A binder at this site had to suit two kinds of chemistry at once: hydrophobic side chains, which favor burial, and neighboring charged ones, which need water or a polar partner. The site spanned helices, loops and an acidic strand of a regulator of ribonuclease activity B domain-containing protein from Bacteroidota.

Target sequence, possibly a single domain: MQTDLTQLKSIFIKMNEDGFDTKSSLKWSFYFIDTRKDKLELLFRELKDYNYVIEKFDFNKDDEWVLQVSKIDSLTPEKLHKRNIAFNELADFYDAKLYDGWDVEKL

Starting 65-residue minibinder: MDYDKPDVLRFSGDRVYVRFGDIEVEFPLASFNFSEASFIASEVASGRLPRPDEYGIFRVRRVER

Predicted starting complex, target first:
Amino acid sequence: MQTDLTQLKSIFIKMNEDGFDTKSSLKWSFYFIDTRKDKLELLFRELKDYNYVIEKFDFNKDDEWVLQVSKIDSLTPEKLHKRNIAFNELADFYDAKLYDGWDVEKL
Amino acid sequence: MDYDKPDVLRFSGDRVYVRFGDIEVEFPLASFNFSEASFIASEVASGRLPRPDEYGIFRVRRVER
Repeated sequence: MQTDLTQLKSIFIKMNEDGFDTKSSLKWSFYFIDTRKDKLELLFRELKDYNYVIEKFDFNKDDEWVLQVSKIDSLTPEKLHKRNIAFNELADFYDAKLYDGWDVEKL
Repeated sequence: MDYDKPDVLRFSGDRVYVRFGDIEVEFPLASFNFSEASFIASEVASGRLPRPDEYGIFRVRRVER
């Protein structure tokens, strides 16, 4: 996943204008994709130690496994940028197809 | 149903997905707009749009919870 700090700062401004208070706790999810479940299981074992939980882990119609992990957190553009970089590296380390982005949900 | 406030915001690649319950509106990141997403979701929910489909630079669909 490409990530750009200036772009994230702009997104956070829009989020706060439209009711996602990023200074409060929100549920942040991160998505990993691969054709093999076992690679994503190993990846999750590392994330489990950092208090991530599985939100959803399903095989989709495109013959891919999608791992959605979540954590209740309060992020800044700088922290999310670093996390996006780290999750790209994590996907590469476990030879997963890609880190496929993030979402945020109100509690 | 209140379509003024999204409940989920997702970013994947260069696309943004804005969710209001079971309705999701998809934009290119450069064109993403909460007010337009809210309007589109409201129009789909009320049945004034014949069905969810691609509308210029955005898409709309129903999602399962």

All structures and outcomes below were predicted by a structural model and were not verified by experiment. Each variant was made from, and compared with, the working design, meaning the best one so far.

## Variant 1

Given P6D+F32L, the variant was expected to bind far more weakly than the working design. Binder Pro6 had rested against target Phe20, and binder Phe32 against target Lys14. The variant could not be placed reliably, but a charge beside Phe20 and a lost aromatic ring were both plausible costs.

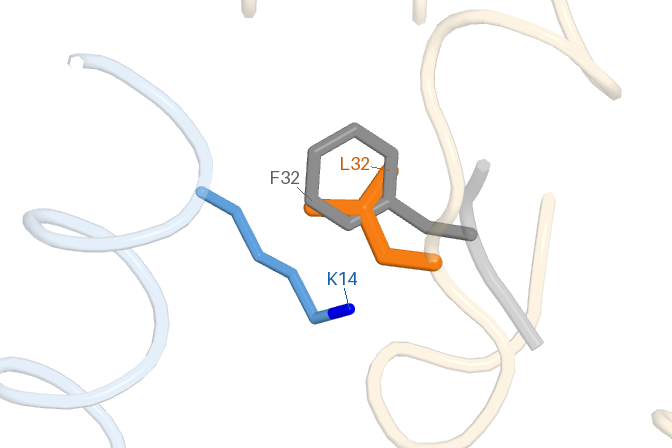
F32L beside target Lys14, with the old side chain in gray, the new one in orange and the target in blue. These views use one predicted model apiece and draw its polar contacts as dashes; the text goes by what most predictions agree on, which may be fewer bonds.

## Variant 2

For S12Y+F34K, predicted binding deteriorated sharply. Binder Ser12 had hydrogen-bonded to target Asp100, while binder Phe34 lay against target Lys14, Met15, Asp18 and Phe20. The new contacts were uncertain. Tyrosine may have been too bulky, and lysine poorly suited to a partly hydrophobic patch.

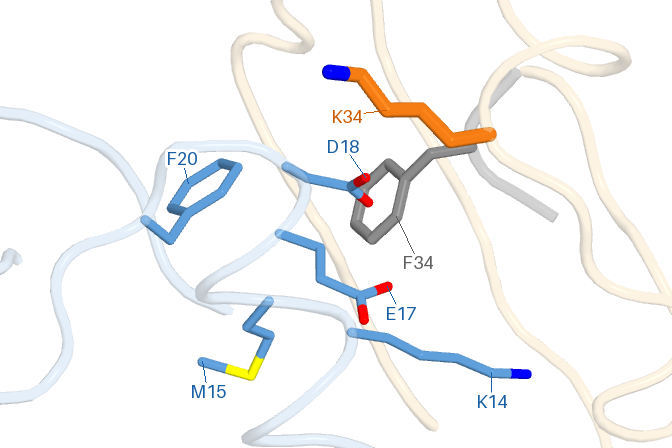
F34K with target Lys14, Met15, Asp18 and Phe20.

## Variant 3

Against the working design, L9G+L29V was modelled as the weaker binder. Binder Leu9 had touched target Met15 and Phe20 and paired its backbone with target Val104; binder Leu29 had met target Gln7 and Ile11. No dependable arrangement emerged, but both replacements removed hydrophobic surface, and flexible glycine may have loosened the strand.

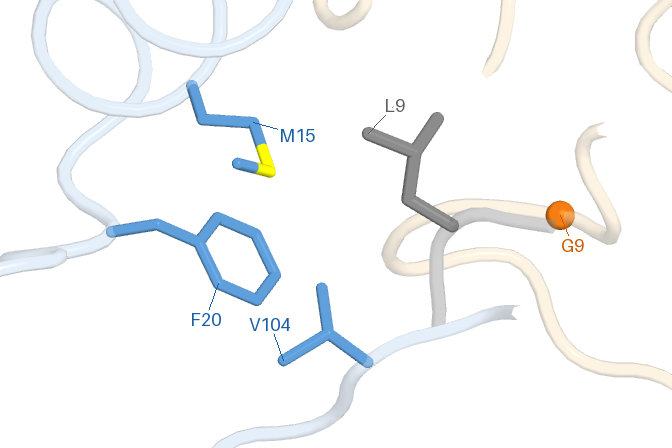
L9G with target Met15, Phe20 and Val104.

## Variant 4

With R10L+S12D, the variant was expected to fall far short of the working design. Binder Arg10 had formed a salt bridge with target Asp100, also the partner of binder Ser12. Although the new geometry was unresolved, removing a positive charge and adding a negative one probably suited this acidic strand poorly.

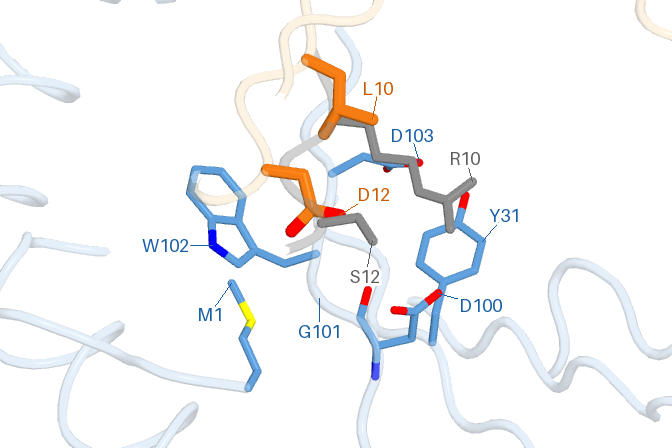
R10L+S12D laid onto the earlier design's pose, with target Tyr31, Asp100 and Asp103.

## Variant 5

The computed result for D7L+S42R was poorer binding. Binder Asp7 had bonded to target Lys106 backbone to backbone, and Ser42, in the binder's helix, had no stable partner on the target. The variant's placement was uncertain, and these contacts did not explain the decline.

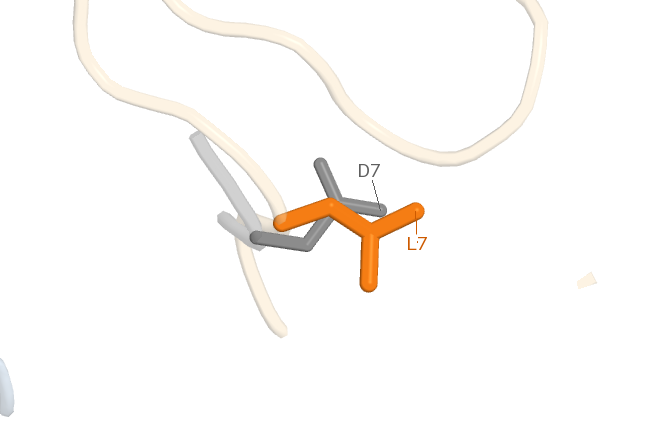
D7L, with no target residue near enough to be drawn.

## Variant 6

Compared with the working design, P6I+S12N was predicted to bind more weakly. Its position on the target was unclear. Isoleucine may have relaxed the binder loop that proline held beside target Phe20, while asparagine, though polar, may have been too long to reproduce serine's bonds to target Asp100.

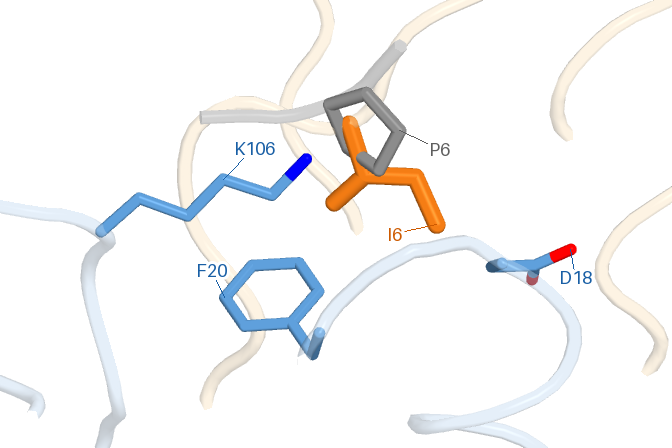
P6I with target Asp18, Phe20 and Lys106.

## Variant 7

Given D7K+F34Y, expected binding fell well below that of the working design. One replacement reversed a charge on the binder's first strand; the other added a hydroxyl to the ring that had faced target Met15 and Phe20. Burying that hydroxyl could be costly, but no reliable structure supported this explanation.

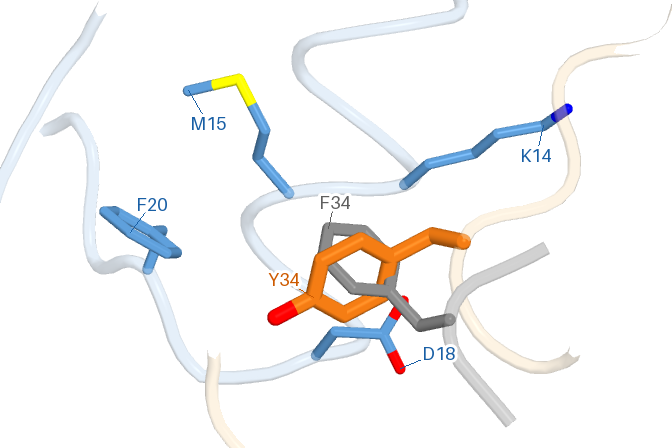
F34Y with target Lys14, Met15, Asp18 and Phe20.

## Variant 8

For L9G+F34L, modelled binding deteriorated greatly. Binder Leu9 and Phe34 had both covered target Met15 and Phe20. The new contacts could not be assigned, but shrinking both side chains probably left that shared patch poorly covered.

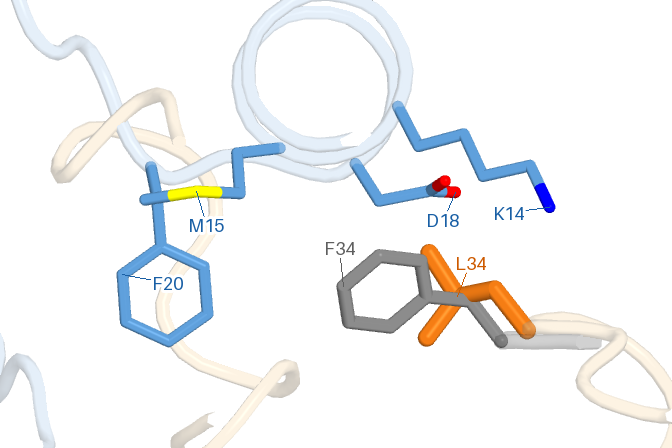
F34L laid onto the earlier design's pose, with target Lys14, Met15, Asp18 and Phe20.

## Variant 9

Relative to the working design, P6I+F34V had weaker predicted binding. Both original residues had touched target Phe20, and the variant found no convincing fit. Because both replacements were hydrophobic, the result suggested that shape or reach also mattered.

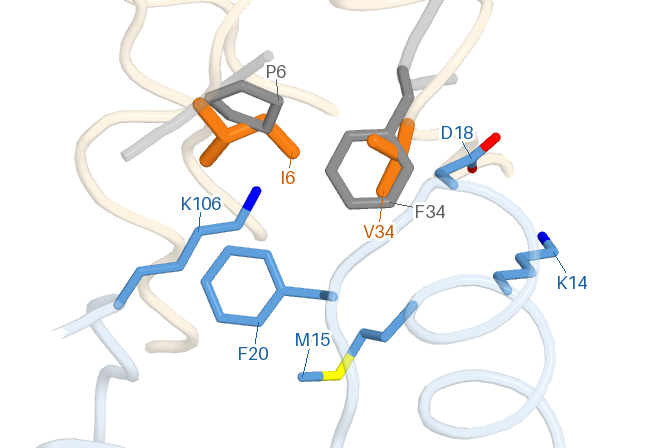
P6I+F34V with target Lys14, Met15, Asp18, Phe20 and Lys106.

## Variant 10

With P6D+F11L, the variant was expected to trail the working design by a wide margin. Binder Phe11 had lain against target Ile11 and Trp102, pairing backbones with the latter. The new interface was undetermined. Leucine may have filled that space poorly, although aspartate again displaced the proline beside target Phe20.

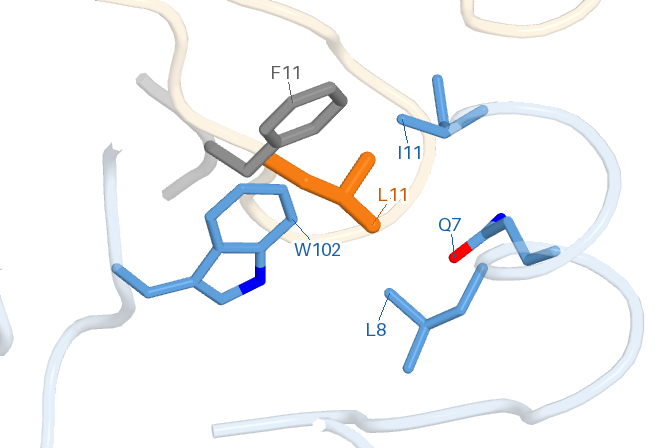
F11L with target Gln7, Leu8, Ile11 and Trp102.

## Variant 11

The prediction for P6Y+R10V was a large loss of binding. Binder Arg10 had reached target Tyr31, Asp100 and Asp103, and short, neutral valine could not keep its salt bridge. Tyrosine may also have disturbed the loop near target Phe20, though the complex was too uncertain to tell. The starting sequence remained the working design.

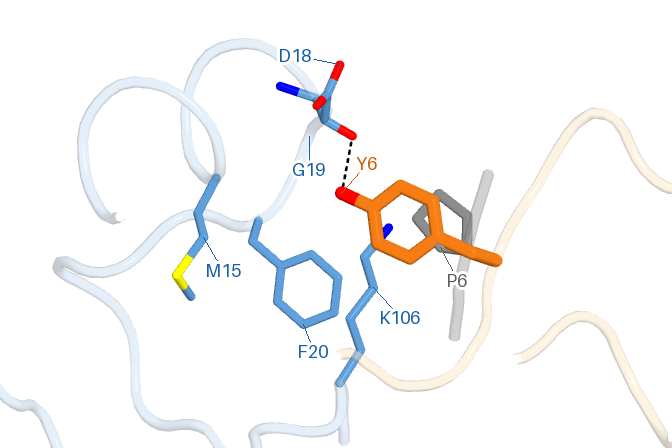
P6Y with target Met15, Asp18, Phe20 and Lys106.

## Variant 12

Against the working design, F32W+E36L was predicted to bind more tightly. In the binder's loop, Trp32 kept the packing and backbone hydrogen bond with target Lys14 and also reached target Ile11, while binder Phe34 lost contact with target Met15. The larger ring plausibly buried more hydrophobic surface. Binder position 36 had no lasting target contact before or after, but leucine could have helped within its helix. Both replacements were carried forward.

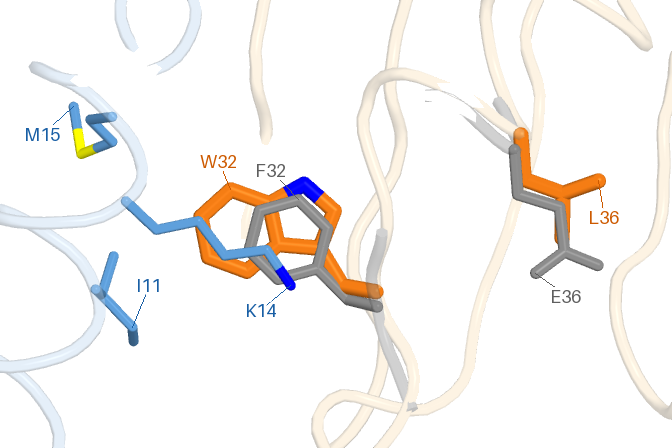
F32W+E36L with target Ile11, Lys14 and Met15.

## Variant 13

Given D7S+W32E, the variant was expected to bind less well than the new working design. Binder Ser7 retained the backbone bond to target Lys106, but Glu32 lost tryptophan's hold on target Ile11 and Lys14. Binder Phe34 also left target Asp18 and Phe20, although binder Pro6 gained contact with Asp18. Losing the ring had probably unsettled the neighboring packing.

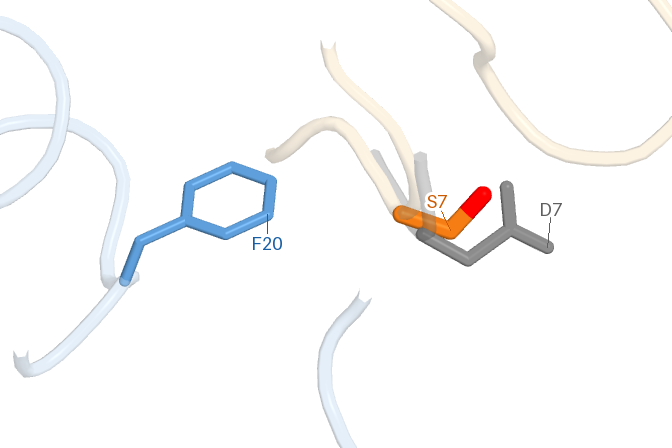
D7S with target Phe20.

## Variant 14

For V8K+R15T, predicted binding improved. Binder Lys8 kept valine's contacts with target Asp103 and Glu105 and added a salt bridge to Asp103. On the binder's second strand, Arg19 gained a salt bridge to target Glu105, while neither Arg15 nor Thr15 steadily touched the target. Better charge pairing was a likely cause, though the replacements were not tested separately. Both were kept.

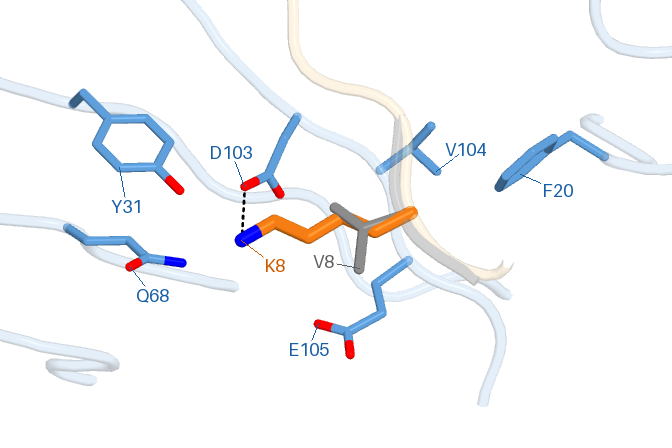
V8K with target Tyr31, Gln68, Asp103 and Glu105.

## Variant 15

Compared with the working design, D7S+W32G was modelled as a much weaker binder. Binder Ser7 preserved the bond to target Lys106, but Gly32 made no consistent contact. Binder Phe34 again left target Asp18 and Phe20, and binder Arg19 lost its salt bridge. New packing by binder Pro6, Leu9 and Leu29 apparently did not compensate.

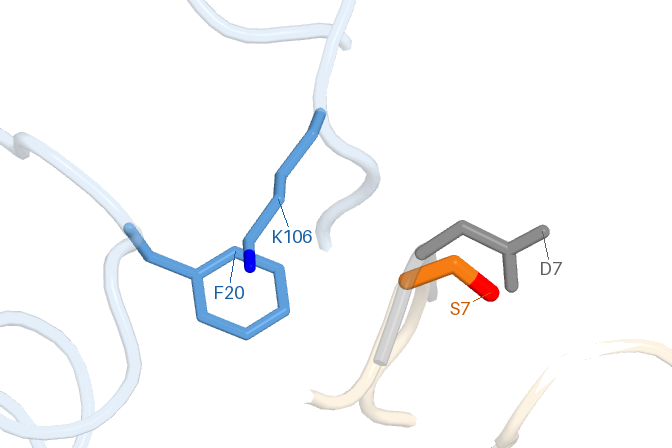
D7S with target Phe20 and Lys106.

## Variant 16

With D7S+N33A, the variant was expected to fall short of the working design in binding. The backbone bond from binder position 7 to target Lys106 persisted, and loop position 33 had no regular target partner in either form. Binder Arg19 lost its salt bridge to target Glu105, which may have contributed; contacts at the replaced positions did not explain the result.

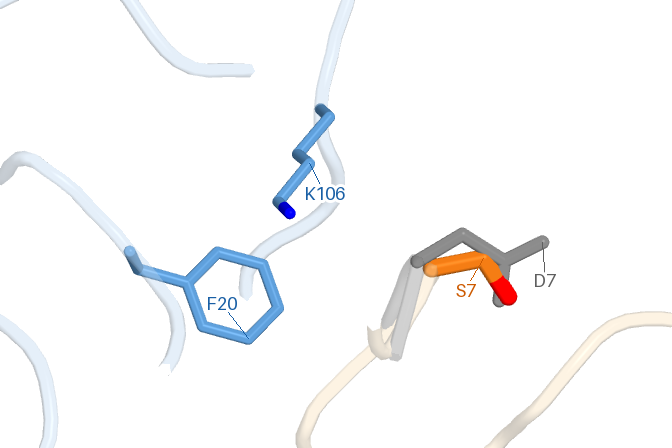
D7S with target Phe20 and Lys106.

## The resulting design

The best design was variant 14, carrying V8K+R15T+F32W+E36L. It was predicted to bind far better than the starting design, and its interface was modelled with confidence.

Final sequence: MDYDKPDKLRFSGDTVYVRFGDIEVEFPLASWNFSLASFIASEVASGRLPRPDEYGIFRVRRVER

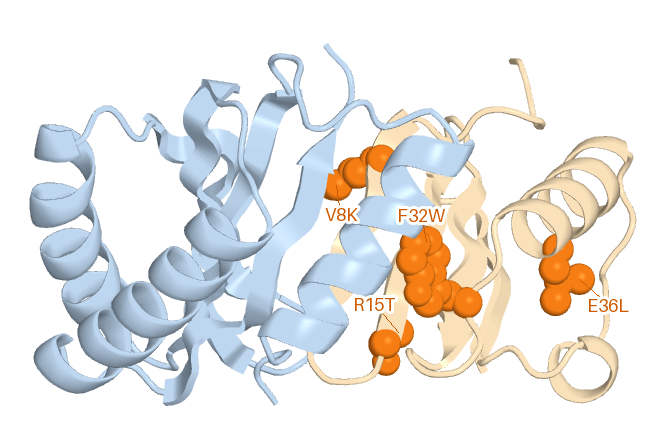
The whole final complex, with the target in pale blue, the binder in pale orange and side chains that differ from the start as orange spheres.

## What the predictions favored

The predictions favored a binder strand whose backbone at positions 7, 9 and 11 paired with target Lys106, Val104 and Trp102. Its side chains alternated in character. Positive Lys8 and Arg10 and small, polar Ser12 met target Asp103 and Asp100, supported by binder Arg19 at target Glu105. Hydrophobic Leu9 and Phe11 covered target Met15, Phe20, Ile11 and Trp102. Around the strand, the favored binder residues were Pro6 against target Phe20, a large aromatic Trp32 against target Ile11 and Lys14, and Phe34 against target Lys14, Asp18 and Phe20.

The predictions disfavored shrinking the hydrophobic anchors or making them polar, removing positive charge facing the acidic strand, and replacing binder Pro6 or Ser12. Every variant that replaced binder Asp7 also fared worse, although its contact was through the backbone. Because replacements always came in pairs, these preferences for individual positions remained inferences.